Client: The target is Dodecin domain-containing protein, and the binder is a nanobody. Residues are numbered sequentially along each chain as shown.
Target sequence: MQIKVVELIGESNDNWNDAVQQAVKQASRTIPNITGVEVYNLTAGVSAGRLTEYKANVKIAYSDETSL
Starting nanobody: QVQLVESGGGSVQAGGSLRLSCAASGNTSSILFMGWFRQAPGKEREGVAALLPGFGNTYYADSVKGRFTVSLDNAKNTVYLQMNSLKPEDTALYYCAALLLSKVFFILDRDGYDYWGQGTQVTVSA

In silico complex, binder last:
């Protein structure tokens, strides 16, 4: 089994949970065997005193071998 | 904060099908993944399938790929596990589980899941 990692940024207008889900969804489009996620940064913009543009920086772990 | 109730277990012959249900209630908007796990006698609880509720993406253990399908009914907050071509090796207590956002998690690893149902028994006869 070989573990590989890619980094992505998920974005959401709603919250950080959704931002993480967006990142995992996008990774899943090209990576068939995602095994783990590290959320290493959560940020947001500020507009008119409110949090906006939620972003999640994630590392997506996946495996090239599915049977161990 | 999140309650999960499984149903649909039972006994079938090898080659048969069953559909498990997991009804979620409480703060379901905080759920990042819904997962199905199983525990056979004398074995550790293992991940079977998981679903990303917001977008419906699915993940499967190799041992069930092509035979099991996880799906979501958003209107009912209910996750299903359709189990086809069942084998005696699928005999286990099946658990529904919910994973909330955390810093590091593995999609089919029981240690990352925060809330669990009571389990529903599936028995597959040769």
């Amino acid at each position: 089994m070989q573990i590989k990692v890619v980094e992505l940024i998920g974005e959401s207008n709603d919250n950080w949970n959704d931002a993480v889900q967006q990142a995992v969804k996008q990774a899943s489009r090209t990576i068939p065997n995602i095994t783990g996620v590290e959320v290493y940064n959560l940020t947001a913009g500020v507009s008119a005193g409110r949090l906006t543009e939620y972003k999640a920086n994630v590392k997506i772990a996946y495996s090239d071998e599915t049977s161990l | 904060q999140v309650q999960l109730v499984e149903s649909g277990g039972g006994s079938v012959q090898a080659g048969g099908s069953l559909r498990l249900s997991c009804a979620a209630s409480g703060n379901t908007s905080s759920i990042l993944f819904m997962g199905w796990f199983r525990q056979a006698p004398g074995k550790e609880r293992e991940g079977v399938a998981a679903l990303l509720p917001g977008f419906g993406n699915t993940y499967y253990a190799d041992s069930v790929k092509g035979r099991f399908t996880v799906s979501l009914d958003n209107a009912k907050n209910t996750v299903y596990l359709q189990m086809n071509s069942l084998k005696p090796e699928d005999t286990a207590l099946y658990y529904c589980a919910a994973l909330l956002l955390s810093k590091v998690f593995f999609i089919l690893d029981r240690d990352g899941y925060d809330y669990w149902g009571q389990g529903t028994q599936v028995t597959v006869s040769a």

Consultant: The structures and outcomes discussed here are all computed: a prediction model's view of the interface, not an assay, decides each label.

Client: Take F33R first, in CDR1 of the starting nanobody, which is the reference. What does Phe33 touch, and what does the mutation do?

Consultant: The reference has no reliable placement on the target, so no contacts can be assigned to Phe33. Predicted binding is reduced with Arg33, and the placement stays uncertain. A charged chain may suit this spot less than an aromatic one, but no contacts confirm it.

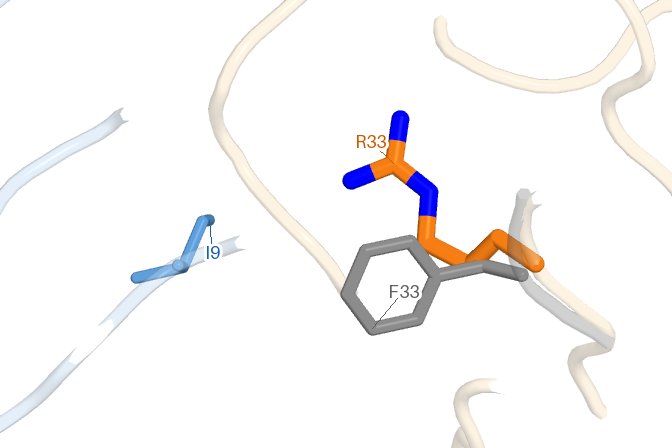
Close-up of F33R, with the old side chain gray, the new one orange and the target's Ile9 blue. Here and below, any dashes link polar atoms that lie close in one sampled model; a bond that most other predictions lack is treated as absent in the text.

Client: The reference is unchanged, then. Next is Y59T, in CDR2. Tyr59 has no dependable contacts either. How does the smaller Thr do?

Consultant: It ranks lower: predicted binding is reduced, again without a trustworthy pose. Thr keeps a hydroxyl but loses the aromatic ring, so the ring's size may be what is missed.

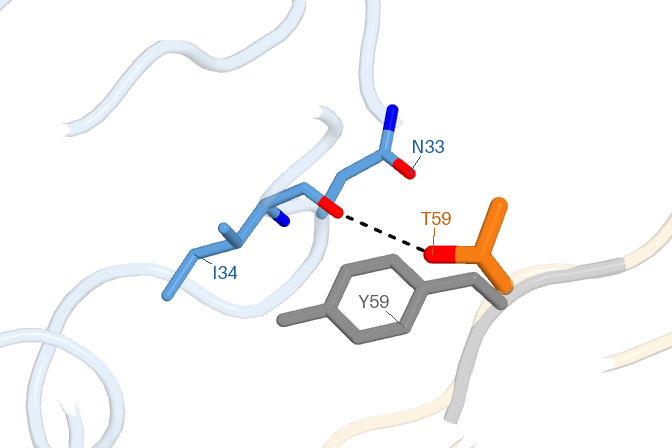
Close-up of Y59T, with the target's Asn33 and Ile34.

Client: At the same position of the same reference, what about Y59Q, which is longer than Thr and still polar?

Consultant: Tyr59's contacts remain unknown here. Predicted binding is reduced for this candidate too, and its pose is no clearer. Gln also lacks the ring, which fits the same tentative reading.

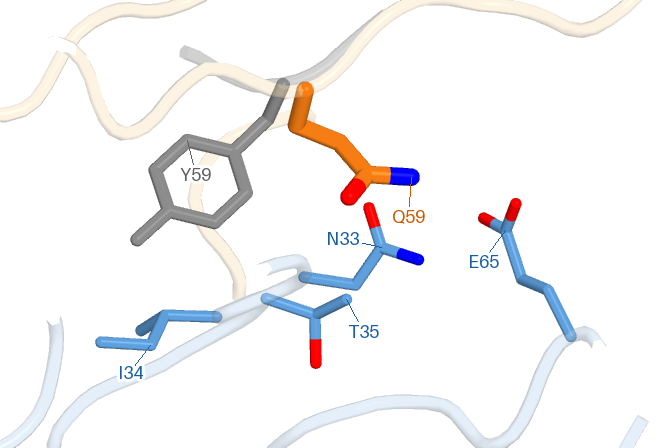
Close-up of Y59Q, with the target's Asn33, Ile34, Thr35 and Glu65.

Client: The next candidate joins three mutations: L32I+Y59I+F105S, one in each CDR. None of the old residues has an assignable contact. What is the outcome?

Consultant: Taken together, they leave predicted binding reduced, and no contacts can be read from the new model. Losing Tyr59's ring may contribute, but the three effects cannot be separated.

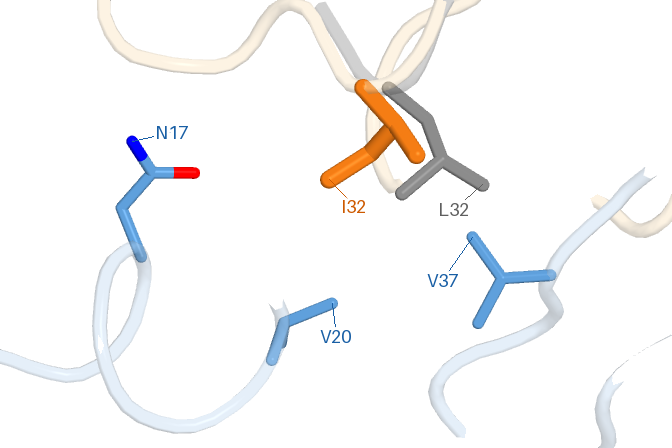
Close-up of L32I, with the target's Asn17, Val20 and Val37.

Client: Back to CDR1 with F33L on the still unaltered reference. This swaps one greasy side chain for another, without the ring. Does it matter?

Consultant: Phe33 still has no defined partner. Predicted binding is unchanged, so the reference stays. With Arg reduced and Leu tolerated, position 33 seems to accept a greasy chain more readily than a charged one, though the contacts are too uncertain to show why.

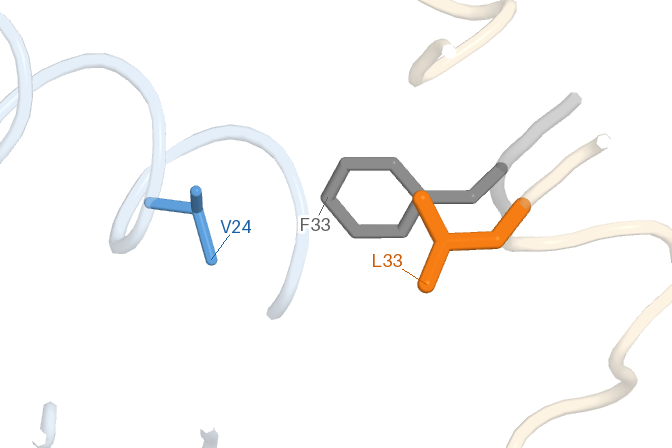
Close-up of F33L, with the target's Val24.

Client: Now L52F, in CDR2: a larger, aromatic side chain in place of Leu52, whose contacts are also undefined. Which way does it go?

Consultant: Down: predicted binding is reduced, and the pose remains unclear. Both residues are greasy, so the extra bulk of Phe is a possible reason.

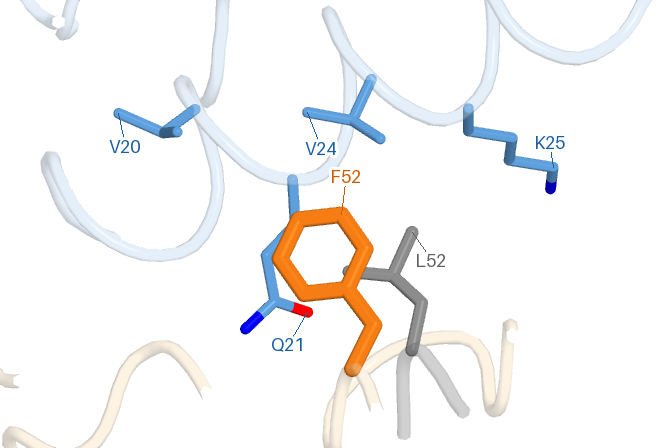
Close-up of L52F, with the target's Val20, Gln21, Val24 and Lys25.

Client: F105I, in CDR3, exchanges an aromatic residue for a branched aliphatic one. Is Phe105 needed?

Consultant: No confirmed contact for Phe105 is available to judge by. Predicted binding is unchanged, and Ile105 has no clear contacts either. A greasy side chain may be enough here, with or without a ring.

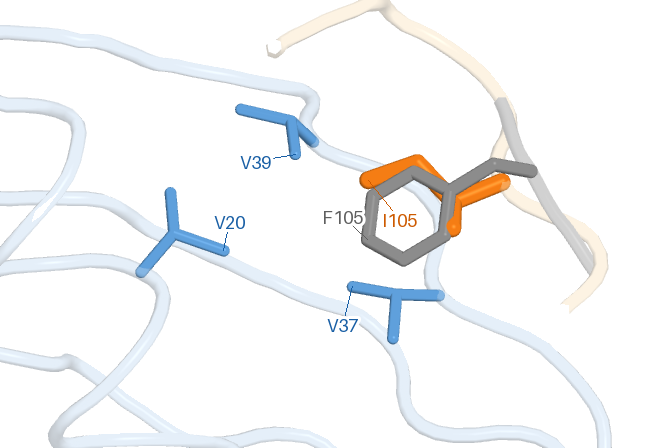
Close-up of F105I, with the target's Val20, Val37 and Val39.

Client: And L32R, a positive charge in place of Leu32 in CDR1, where the reference still shows no settled contacts?

Consultant: Predicted binding is reduced, and no pose emerges. The likely cost is giving up a greasy side chain for a charged one, though the model offers no contacts to support that.

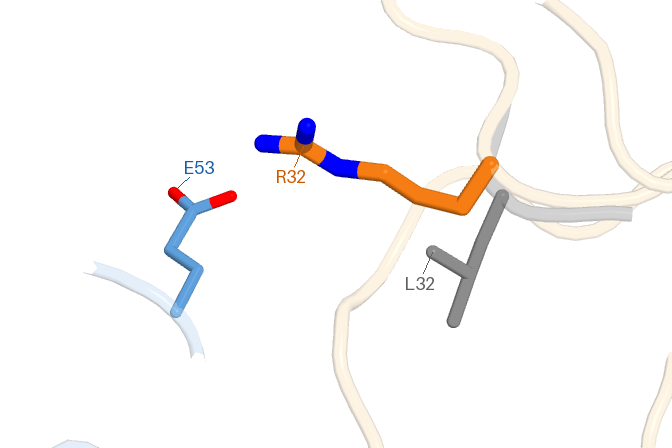
Close-up of L32R, with the target's Glu53.

Client: K103G strips the side chain from a CDR3 residue. Does Lys103 have a known role at this stage?

Consultant: None that can be assigned. With Gly103, predicted binding is reduced, and the placement is still unreliable. Gly removes a long, charged side chain and makes the loop more flexible; either could matter.

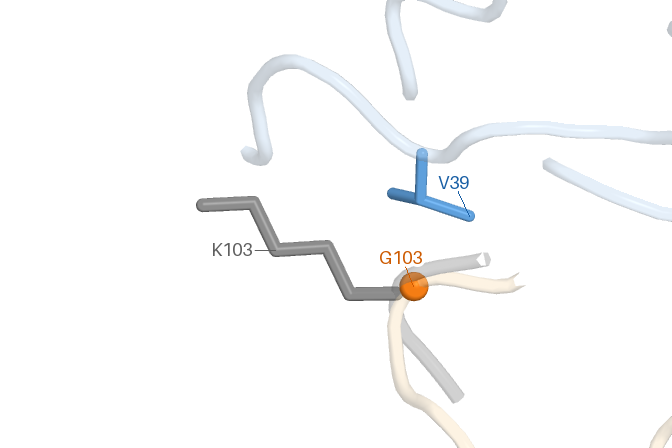
Close-up of K103G, with the target's Val39.

Client: Another triple on the same reference: L32H+L52S+F106P, touching all three CDRs. Again, none of the old residues has a firm contact. How does it rank?

Consultant: Below the reference, with predicted binding reduced and no usable pose. Two greasy Leu residues become polar, which may hurt, but Pro106 arrives with them and no single mutation can be blamed.

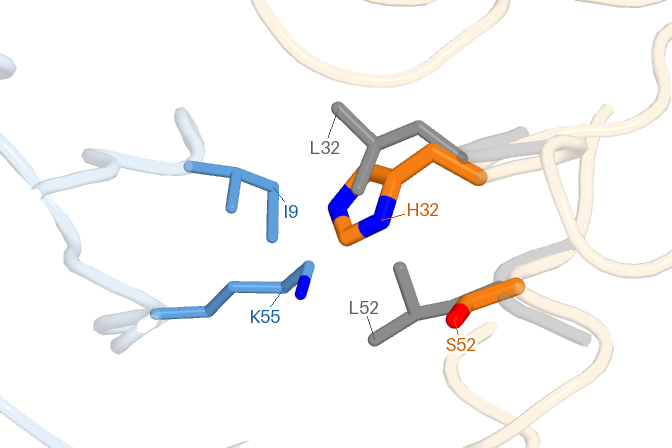
Close-up of L32H and L52S, with the target's Ile9 and Lys55.

Client: G54N gives a CDR2 position a polar side chain where Gly54 has none. Gly54's contacts are undefined too. What happens?

Consultant: Predicted binding is greatly improved, and G54N enters the reference. The complex now has a confident placement: Asn54 hydrogen-bonds to the target's Asp18, its backbone hydrogen-bonds to Gln21, and it rests against Gln21. A small polar side chain plausibly suits this polar stretch of helix.

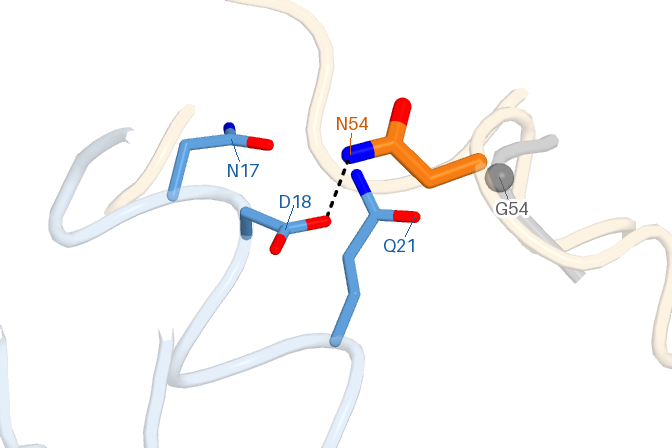
Close-up of G54N, with the target's Asn17, Asp18 and Gln21.

Client: With Asn54 in place, contacts can be read. Val104, in CDR3, lies against the target's Glu38. What does V104Q do?

Consultant: It is carried forward, because predicted binding is improved. Gln104 still lies against Glu38, and elsewhere the binder's Lys65 gains a hydrogen bond to the target's Asn33. A polar side chain is probably a better neighbour for an acid than Val is.

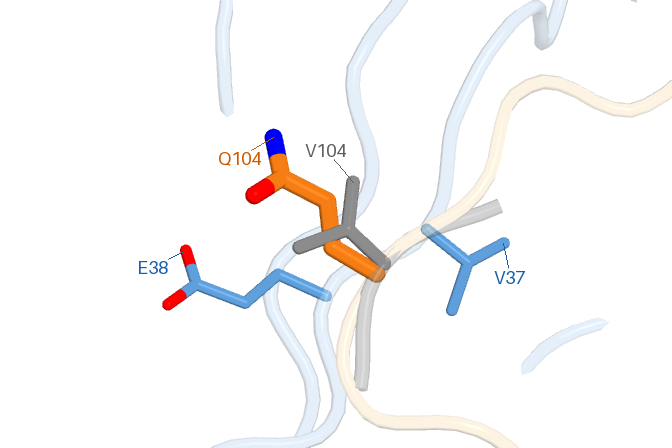
Close-up of V104Q, with the target's Val37 and Glu38.

Client: The reference now holds Asn54 and Gln104. In CDR1, Ile31's backbone hydrogen-bonds to the target's Asn17 and Gln21. What if the side chain becomes acidic, as I31D?

Consultant: Predicted binding is strongly reduced, and the confident placement disappears along with those contacts. Asp31 puts a negative charge near a helix that already carries Asp18, so repulsion is one plausible cause.

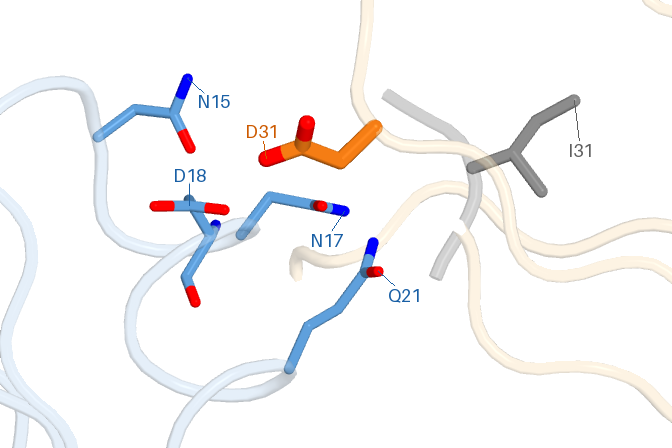
Close-up of I31D, laid onto the reference pose, with the target's Asn15, Asn17, Asp18 and Gln21.

Client: D109S, in CDR3, removes a negative charge. Asp109 has no lasting contact with the target. Does the swap register?

Consultant: Predicted binding is unchanged, so the reference keeps Asp109. Ser109 makes no lasting contact either, which fits a position away from the interface.

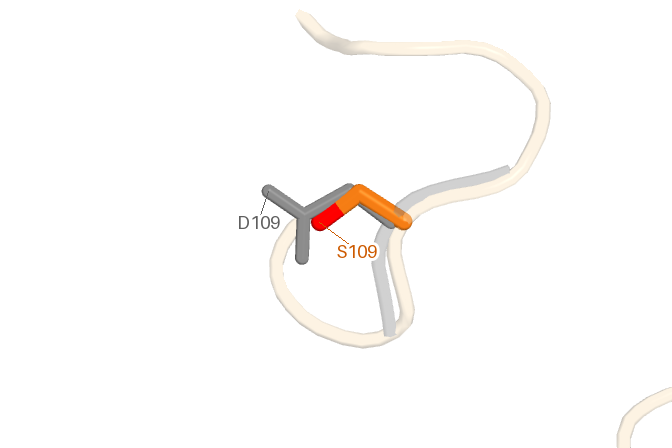
Close-up of D109S, where no target residue is close enough to be drawn.

Client: Next, N57M+Y59S+F106T. In the reference, Asn57 sits against the target's Lys25, Tyr59 hydrogen-bonds to Ser28, and Phe106 covers Thr35 and Gly36. What follows?

Consultant: Predicted binding is strongly reduced, and the pose is lost. Two aromatic residues shrink to small polar ones, which probably costs contact area, but the shares of the three mutations are unknown.

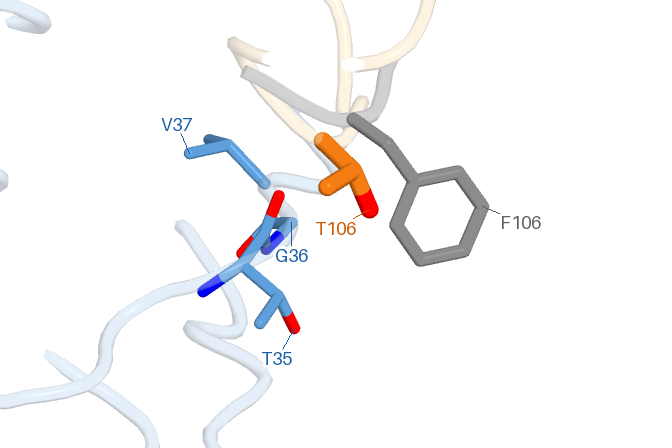
Close-up of F106T, laid onto the reference pose, with the target's Thr35, Gly36 and Val37.

Client: F55Y+K103R+D109S is the next candidate. Phe55 lies over the target's Gln21, Gln22 and Lys25; Lys103 pairs backbone to backbone with Val39; Asp109 touches nothing steadily. Where does it land?

Consultant: Above the reference: predicted binding is improved, and all three mutations are kept. Tyr55 holds the old contacts and adds Asp18, including a hydrogen bond. Arg103 keeps the backbone pairing, and Ser109 still has no steady contact. Tyr's added hydroxyl is a likely contributor, but K103R is not tested separately.

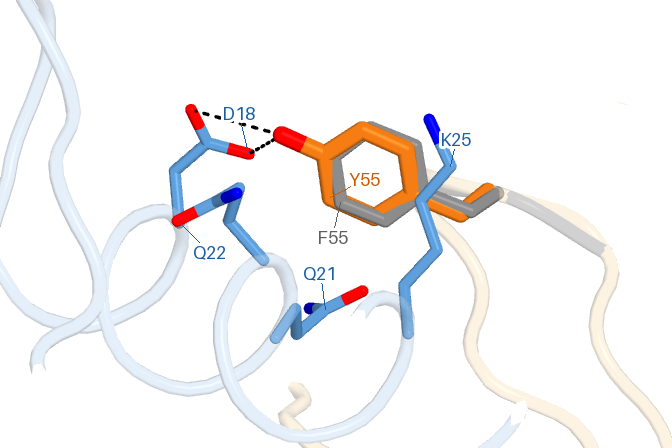
Close-up of F55Y, with the target's Asp18, Gln21, Gln22 and Lys25.

Client: On that updated reference, Leu32 nestles against the target's Asn17, Val20 and Gln21. How does L32N fare?

Consultant: Predicted binding is strongly reduced, and no reliable pose survives. Asn is similar in size to Leu but polar, so the loss of greasy contact, notably with Val20, is the probable reason.

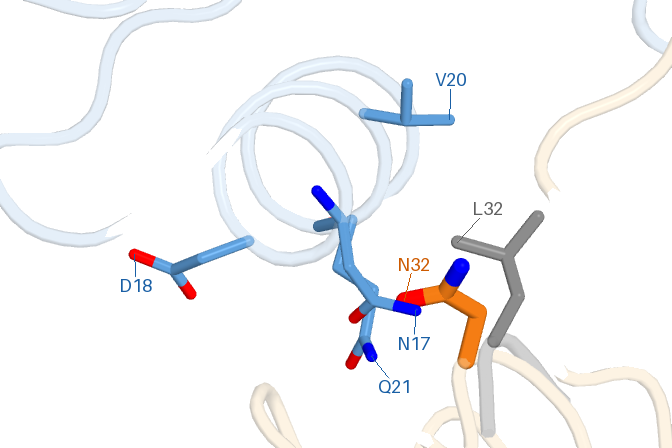
Close-up of L32N, laid onto the reference pose, with the target's Asn17, Asp18, Val20 and Gln21.

Client: And L52R+P53D+I107G? Leu52 lies against the target's Gln21, Val24 and Lys25, Pro53 only grazes Gln21, and Ile107 contacts Ile34 while its backbone pairs with Thr35.

Consultant: This candidate falls well short: predicted binding is strongly reduced, and the interface is no longer placed with confidence. Arg52 would bring a positive charge towards Lys25, and Gly107 gives up a greasy side chain. Both are plausible costs, but the mutations are not separated.

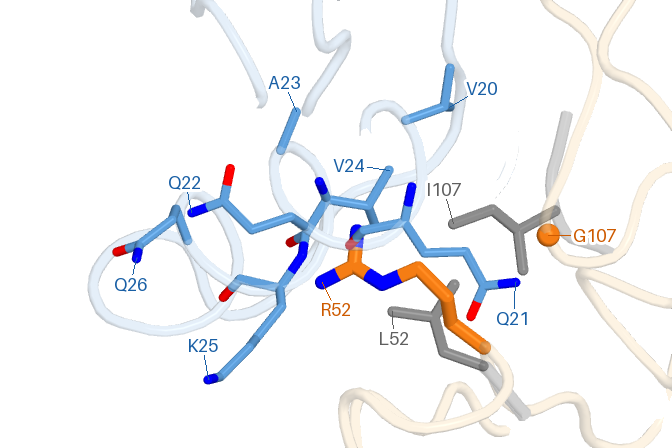
Close-up of L52R and I107G, laid onto the reference pose, with the target's Val20, Gln21, Gln22, Ala23, Val24, Lys25 and Gln26.

Client: Which design is best overall?

Consultant: The reference carrying G54N+F55Y+K103R+V104Q+D109S, whose predicted binding is greatly improved over the start.
Final nanobody: QVQLVESGGGSVQAGGSLRLSCAASGNTSSILFMGWFRQAPGKEREGVAALLPNYGNTYYADSVKGRFTVSLDNAKNTVYLQMNSLKPEDTALYYCAALLLSRQFFILSRDGYDYWGQGTQVTVSA

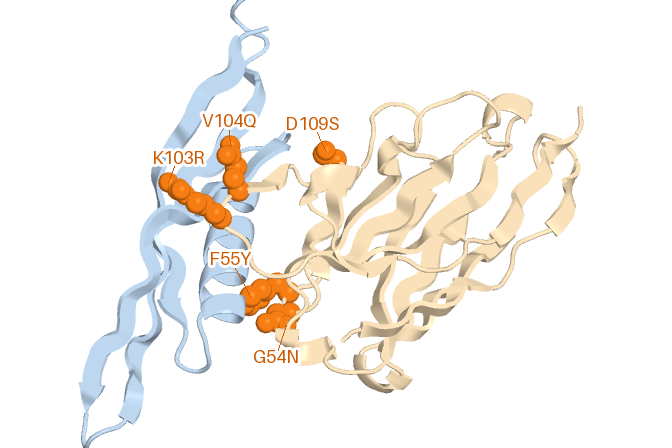
The whole final complex, with the target pale blue, the binder pale orange and the side chains that differ from the start as orange spheres.

Client: So what does this target want from a binder?

Consultant: The predictions favor a nanobody that covers one face of the target's helix, from Asn17 to Ser28, and runs CDR3 along the strand from Thr35 to Val39.

On the helix, Leu32 and Leu52 supply greasy contact. Every replacement tried at either position lowers the ranking, though some were tested only in groups. Polar or charged residues look risky at 32, as does extra bulk at 52. Asn54 is the clearest gain, a small polar residue beside Asp18 and Gln21. Tyr55 probably helps by reaching Asp18 as well. Tyr59 is best left alone, since Thr and Gln each weaken the prediction. An acid at 31 is best avoided.

Along the strand, backbone pairing by residues 103, 105 and 107 goes with greasy contacts from Phe105, Phe106 and Ile107. Position 105 tolerates Ile; changes at 106 and 107 appear only in losing groups. Gln104 suits Glu38 better than Val does. At 103, Gly is unfavorable, while Arg is accepted within an improved group. Position 109 has little influence.